Mutations in a minibinder against a bacterial carboxymuconolactone decarboxylase-like domain-containing protein

Target sequence: MTDPKKPGIEMRRHVMGDAFVDRALGNATEFTQPLQDFINEHAWGSVWNREGLPLKTRSLITLAALTALKCPQELKGHVRGALNNGCTVEEIREALLHCAVYAGVPAAVVAFRAAQEVIDEYQKPQ

Starting binder sequence: MTPSEEYRLLAAIDYQQYTSRGELFGRELPPLAPQRQAFEERVARTPLGRKVRAAAEAAVAVVRAEYDGDDDDELWRRFTELFYERLREALR

Computed backbone of the complex, before any changes:
């Protein structure tokens, strides 16, 4: 028996932000609703809720997977999530650079470009 | 809306929903990661962030005046509905 877990939607809001989740729920259609239910239950309510890795580490693993899959739109959201979870820009850079070796330079270039967009907003001075 | 403006809007919304939970439920907020808090506070001080804050404050005021139940999920659903309604008007 594992420790008590957050409801999946609450974990998703914690990592990805309320605005992200509100948009995902608001954009759901009858056709896409089962996918949203699956994501909330099996990713956020299950795997993300496990104690075996810190949320920071799960975010970095997720960035690597999305880099390899060449999913830059999903990557941008998870760069925000990684920063929200306390990943530094340096940690994100190192994770993406690591992917250049194992997922290929073209995939890494796409990922770096997408991540830069999010990081620029995070780093802007007042 | 540019991607830069969109990211700032999302951060502003996140921060105001975070602070509104504290306002509406009268409890200590769990701490945000320091870099997240610094970023969201910075965005909150921009003209866009101030518009989002005004929308959130107006929604809090309405919910406090209207709501007399003890169902937190219903209260939050009502706040969210009013907040986005006000925000849409402010961003027109």
């Amino acid at each position: 028996m594992t420790d008590p877990k957050k409801p999946g939607i609450e974990m998703r809001r914690h990592v990805m932000g309320d605005a992200f989740v509100d948009r995902a729920l608001g954009n759901a259609t009858e056709f896409t609703q089962p996918l949203q239910d699956f994501i909330n239950e099996h990713a956020w309510g299950s795997v993300w809720n496990r104690e075996g890795l810190p949320l920071k580490t799960r975010s970095l693993i997720t960035l690597a997977a999305l880099t390899a899959l060449k999913c830059p739109q999903e990557l941008k959201g998870h760069v925000r999530g990684a920063l929200n979870n306390g990943c530094t820009v340096e940690e994100i850079r190192e994770a993406l650079l690591h992917c250049a070796v194992y997922a290929g330079v073209p995939a890494a270039v796409v990922a770096f470009r997408a991540a830069q967009e999010v990081i620029d907003e995070y780093q802007k001075p007042q | 809306m540019t991607p830069s403006e969109e990211y700032r809007l999302l951060a502003a919304i996140d921060y105001q929903q975070y602070t509104s939970r504290g306002e509406l439920f009268g409890r200590e907020l769990p701490p945000l990661a320091p870099q997240r808090q610094a970023f969201e506070e910075r965005v909150a001080r921009t003209p866009l962030g101030r518009k989002v804050r005004a929308a959130a404050e107006a929604a809090v005021a309405v919910v406090r005046a209207e709501y007399d139940g003890d169902d937190d999920d219903e209260l939050w659903r009502r706040f969210t509905e009013l907040f986005y309604e006000r925000l849409r008007e402010a961003l027109r």

The structures and all effects on binding described here were computed, so they are plausible estimates rather than measurements.

1. With asparagine in place of the binder's Asp14, predicted affinity stood far below that of the template, the starting design. On helix 1, the aspartate had packed against target Gly17, hydrogen-bonded to the backbone of Asp18 and Ala19, and formed a salt bridge with Arg80. The candidate could not be placed reliably on the target. Asparagine is nearly the same size, so the missing charge was the likely cause.

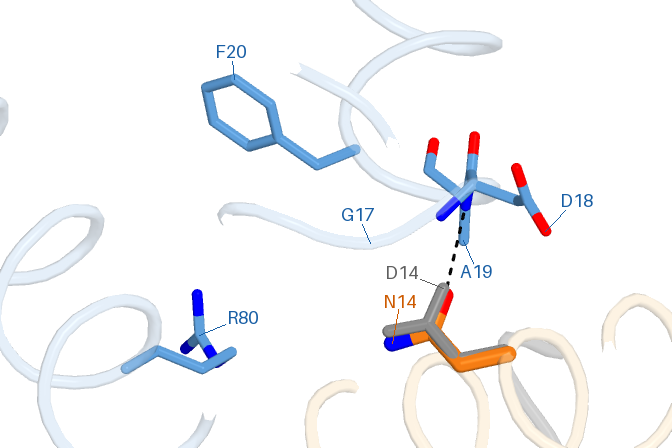
Asparagine (orange) in place of binder Asp14 (gray), with target Gly17, Asp18, Ala19 and Arg80 (blue). In every panel, a dashed line is a polar contact in that particular model; only those that persist from model to model count as bonds in the text.

2. For asparagine in place of Ser4 together with glutamine in place of Arg45, the prediction was a loss of affinity. Ser4, on helix 1, had hydrogen-bonded to target Glu121 and Lys124, whereas Arg45, on helix 2, had no lasting target contact. The new complex was uncertain. Disturbing the serine's bonds was one possible cause, but the two mutations were not separated.

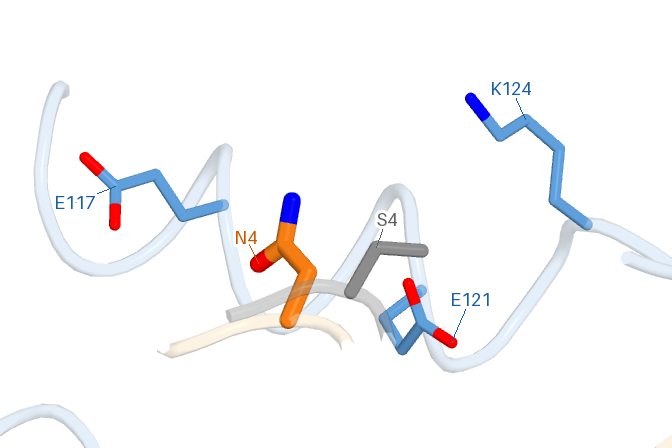
Asparagine in place of Ser4, with target Glu121 and Lys124.

3. As far as modelled binding went, lysine in place of Ser4 was strongly detrimental. No dependable binding position emerged. A long, positive side chain presumably could not reproduce the serine's short-range hydrogen bonds, and it may have been repelled by target Lys124.

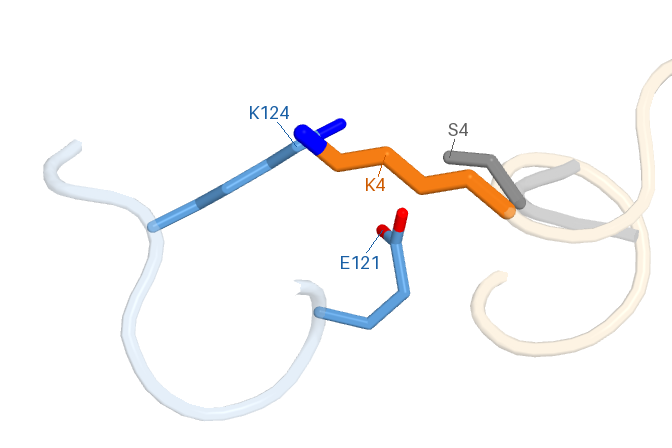
Lysine in place of Ser4, overlaid on the template's pose, with target Glu121 and Lys124.

4. Asparagine in place of Tyr84 put predicted affinity below the template's. From helix 4, the tyrosine had both leaned against target Asp22 and hydrogen-bonded to it. Asparagine can also donate a hydrogen bond but was probably too short to reach, although the model was too uncertain to show this.

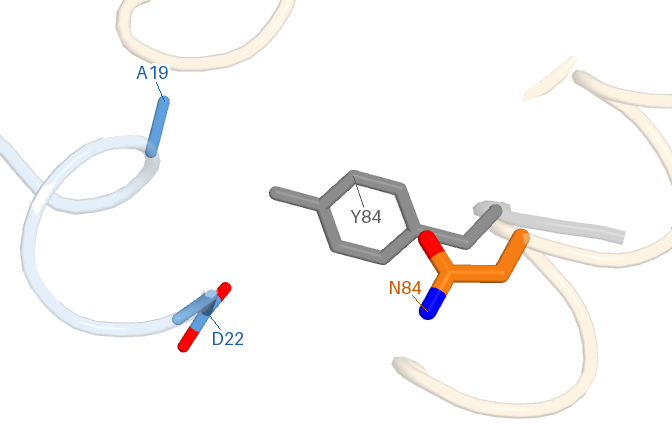
Asparagine in place of Tyr84, with target Ala19 and Asp22.

5. Glutamate in place of Gln17 brought a large predicted loss of affinity. The glutamine, on helix 1, had rested against target Asp18 and hydrogen-bonded to Asp22, and the candidate had no convincing docked arrangement. Putting a negative charge beside those two aspartates most likely introduced repulsion.

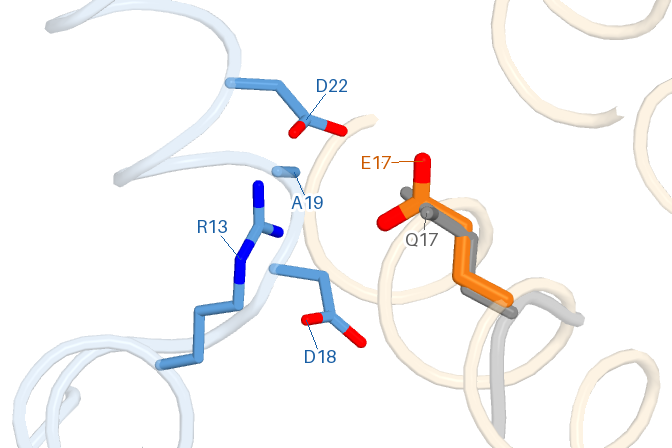
Glutamate in place of Gln17, overlaid on the template's pose, with target Asp18 and Asp22.

6. For computed binding, glutamine in place of Arg36 was very harmful. The arginine had reached from helix 2 to hydrogen-bond with the backbone of target His14 and lie against Asn84. The mutant's placement was unresolved, but a shorter, neutral side chain plausibly could not serve both contacts.

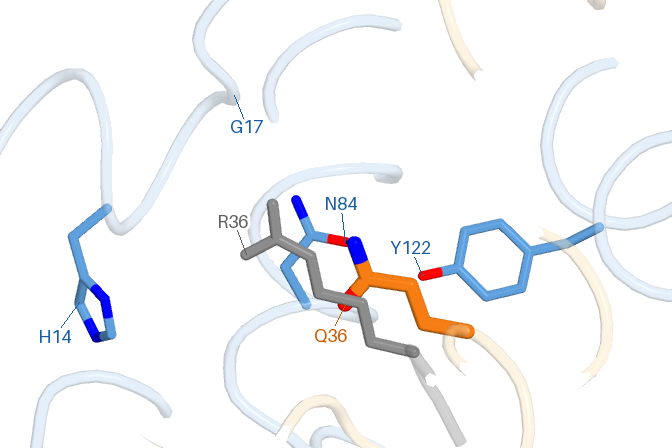
Glutamine in place of Arg36, with target His14 and Asn84.

7. With glutamine in place of Arg21 and phenylalanine in place of Tyr84, predicted affinity fell far below the template's. Arg21, on helix 1, had formed a salt bridge with target Asp18, despite lying near the like-charged Arg13. The candidate gave up that pairing as well as the hydroxyl that had bonded to target Asp22. It yielded no trustworthy complex, and either loss could have been responsible.

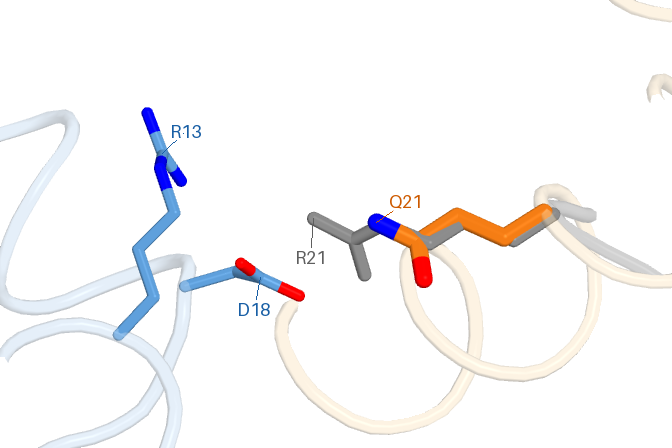
Glutamine in place of Arg21, overlaid on the template's pose, with target Arg13 and Asp18.

8. For histidine in place of Leu10 with alanine in place of Arg36, the forecast was a steep drop in affinity. Leu10, on helix 1, had packed against target Ala19 and Arg80, and where the new side chains sat was unclear. Since candidate 6 had fared badly without Arg36 too, this result said little about the histidine.

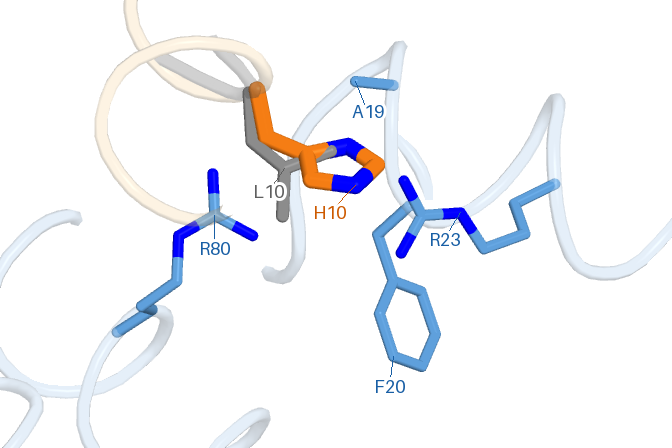
Histidine in place of Leu10, overlaid on the template's pose, with target Ala19, Arg23 and Arg80.

9. Alanine in place of Leu10 was highly beneficial to predicted binding, and this candidate became the template. The alanine only grazed target Ala19 and no longer touched Arg80. Elsewhere, binder Glu6 lost its salt bridge to target Arg23, Phe39 and Arg42 lost packing on target Glu121 and Lys124 respectively, and Asp14 came near the like-charged target Asp18. These contacts did not explain the gain. Perhaps a bulky hydrocarbon had been poorly suited to a spot flanked by arginines.

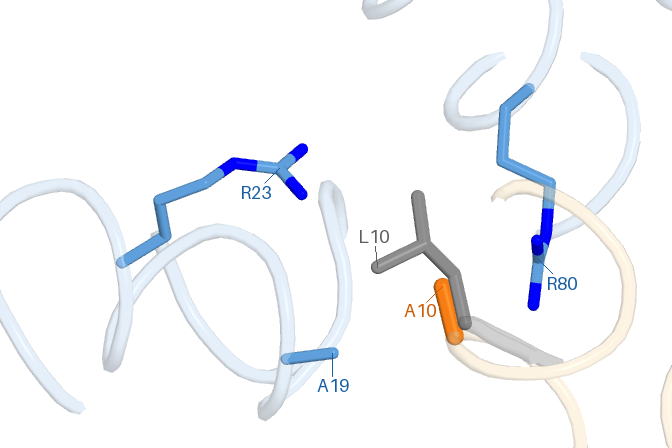
Alanine in place of Leu10, with target Ala19, Arg23 and Arg80.

10. With aspartate in place of Ala10 and glycine in place of Gln17, predicted affinity rose above the template's, and both mutations were carried forward. Asp10 packed against target Ala19 and formed salt bridges with Arg23 and Arg80. Gly17 gave up the hydrogen bond to target Asp22 and only brushed Asp18, while the close approach of binder Asp14 to target Asp18 disappeared. The new salt bridges offered an attractive explanation, but neither mutation was tested alone.

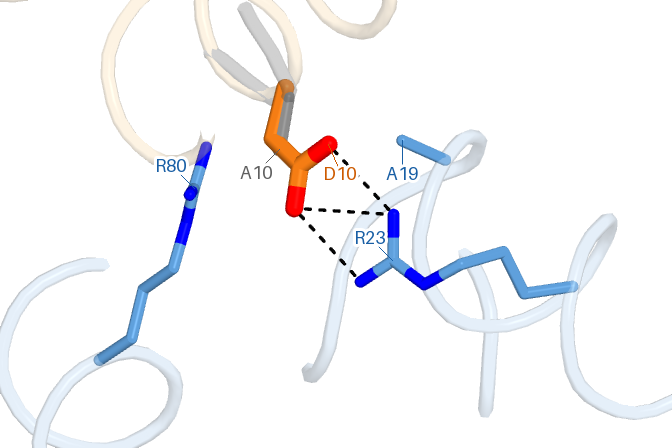
Aspartate in place of Ala10, with target Ala19, Arg23 and Arg80.

11. For glutamate in place of Arg8, the prediction was essentially unchanged affinity, and the template was kept. In that template, this helix 1 arginine lay against the target's terminal Gln126, whereas the glutamate found no persistent partner. Binder Arg42 also traded its contacts with target Pro125 for packing on Lys124. Tolerance of a charge reversal suggested that position 8 contributed little.

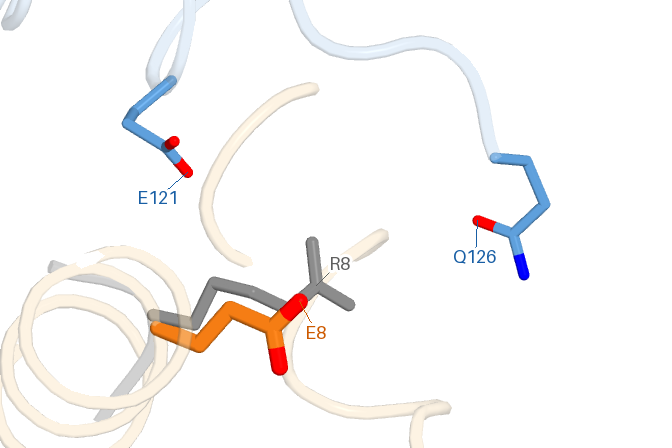
Glutamate in place of Arg8, with target Glu121 and Gln126.

12. In terms of modelled binding, methionine in place of Ala33 was severely detrimental. The alanine sat in a binder loop, lightly touching target Asn84, Asn85 and Gly86. The candidate could not be docked with any certainty. That light contact probably marked a narrow gap with no room for a long side chain.

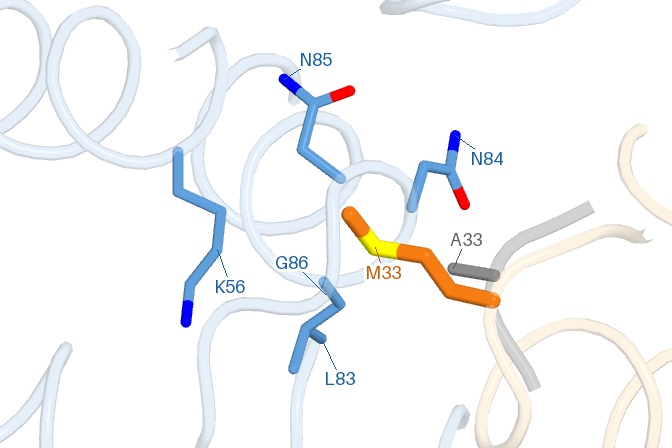
Methionine in place of Ala33, overlaid on the template's pose, with target Asn84, Asn85 and Gly86.

13. Tyrosine in place of Asp14 left predicted affinity far below the template's, and the binder's position was again in doubt. The ring could not replace a carboxylate that accepted hydrogen bonds from the backbone of target Asp18 and Ala19 while pairing with Arg80. Its bulk may have compounded the loss of charge already seen with asparagine.

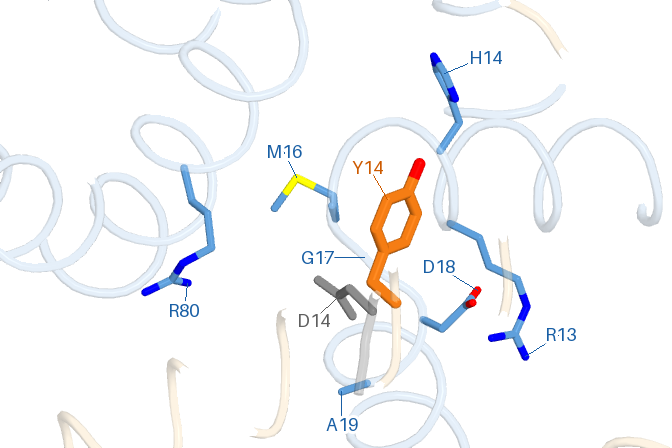
Tyrosine in place of Asp14, with target Gly17, Asp18, Ala19 and Arg80.

14. Phenylalanine in place of Tyr7 gave a predicted gain of affinity and was adopted into the template. The tyrosine, on helix 1, had packed against target Glu117, Val118 and Glu121, and no longer made the hydrogen bond to Glu117 seen in the starting design. Phenylalanine kept Val118 and Glu121, left Glu117, and added Arg80 and Tyr122. Shedding the hydroxyl apparently let the ring settle better among the nonpolar parts of these side chains.

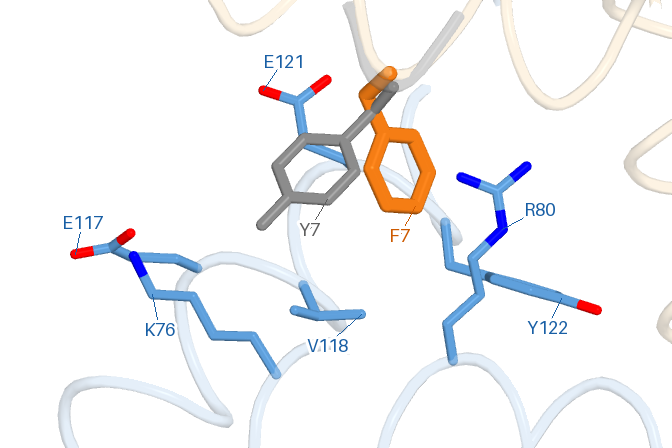
Phenylalanine in place of Tyr7, with target Arg80, Glu117, Val118, Glu121 and Tyr122.

15. As far as computed binding went, leucine in place of Phe39 was about neutral, and it was not retained. Both residues packed from helix 2 against target Tyr122, so an aromatic ring seemed unnecessary there. Binder Phe7, Gln35 and Thr46 lost packing on target Val118, Gly86 and Gln126 respectively, at no evident cost.

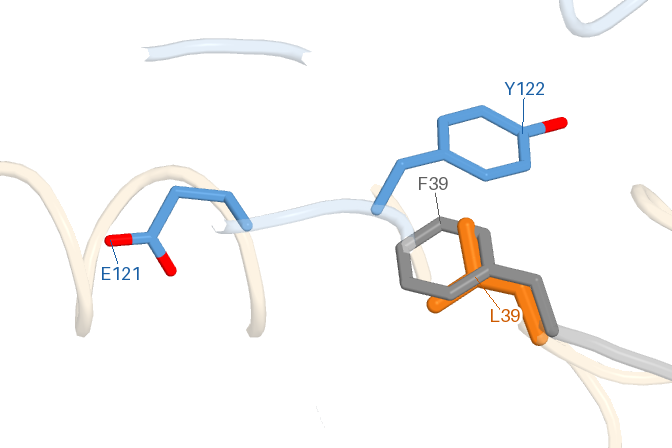
Leucine in place of Phe39, with target Glu121 and Tyr122.

16. With methionine in place of Pro30, predicted affinity stood roughly level with the template's, so the proline stayed. This loop position had made no regular contact with the target, whereas the methionine reached target His14. The added contact was presumably too peripheral to matter.

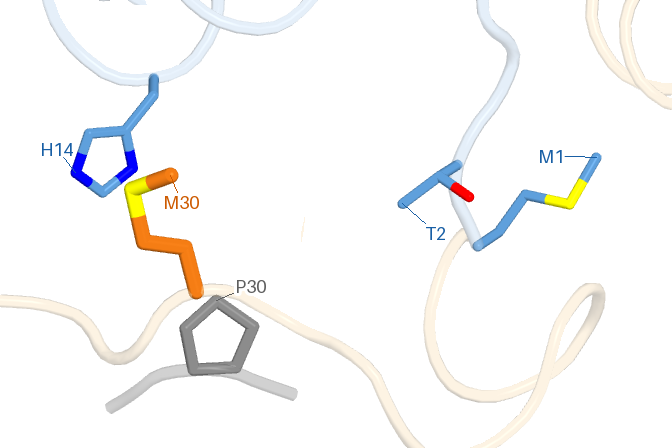
Methionine in place of Pro30, with target Met1, Thr2 and His14.

17. For tyrosine in place of Phe7 together with leucine in place of Asp14, the predicted outcome was a large loss of affinity. No credible complex was obtained. The tyrosine undid the favorable mutation of candidate 14, and the leucine could provide neither the aspartate's backbone hydrogen bonds nor its salt bridge to target Arg80. The other replacements of Asp14 made leucine the stronger suspect, though it was not isolated.

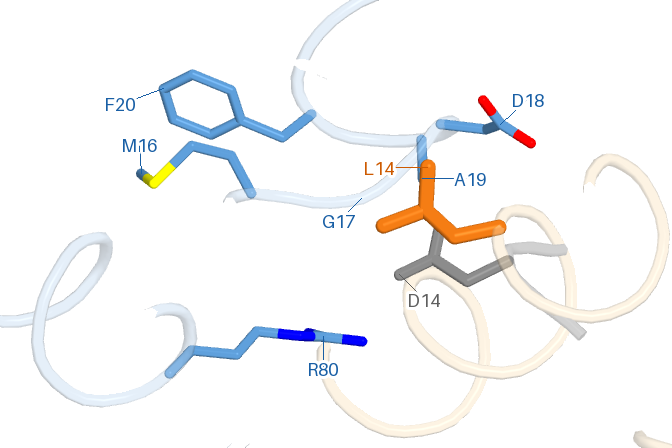
Leucine in place of Asp14, overlaid on the template's pose, with target Gly17, Asp18, Ala19 and Arg80.

The best design was candidate 14, which carried Phe7, Asp10 and Gly17. Its interface was modelled with confidence, and its predicted affinity was far above that of the starting design.

Final binder sequence: MTPSEEFRLDAAIDYQGYTSRGELFGRELPPLAPQRQAFEERVARTPLGRKVRAAAEAAVAVVRAEYDGDDDDELWRRFTELFYERLREALR

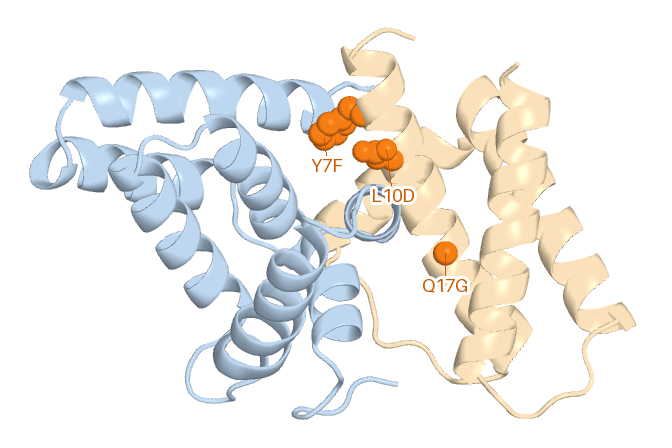
The final complex, with the target pale blue, the binder pale orange and the side chains that differ from the start as orange spheres.

The predictions favored a binder that met target Arg23 and Arg80 with short acidic side chains. Aspartate at binder position 14 was the clearest requirement, pairing with Arg80 and bonding to the backbone of target Asp18 and Ala19. At position 10, alanine did much better than leucine, and aspartate did better still when accompanied by Gly17. Position 7 favored phenylalanine over tyrosine against target Val118 and Tyr122, while either phenylalanine or leucine served at position 39.

The predictions also favored keeping binder Arg36 against the backbone of target His14, Tyr84 against target Asp22, and the small Ser4 beside target Glu121 and Lys124. The case for binder Arg21 rested only on a double mutation. Binder Gln35 and Arg42 added hydrogen bonds to the target backbone but were never varied, and positions 8 and 30 tolerated the changes tried. The features to avoid, according to the models, were a negative charge at position 17 beside target Asp18 and Asp22, a long side chain at position 4 or 33, and any loss of the carboxylate at position 14.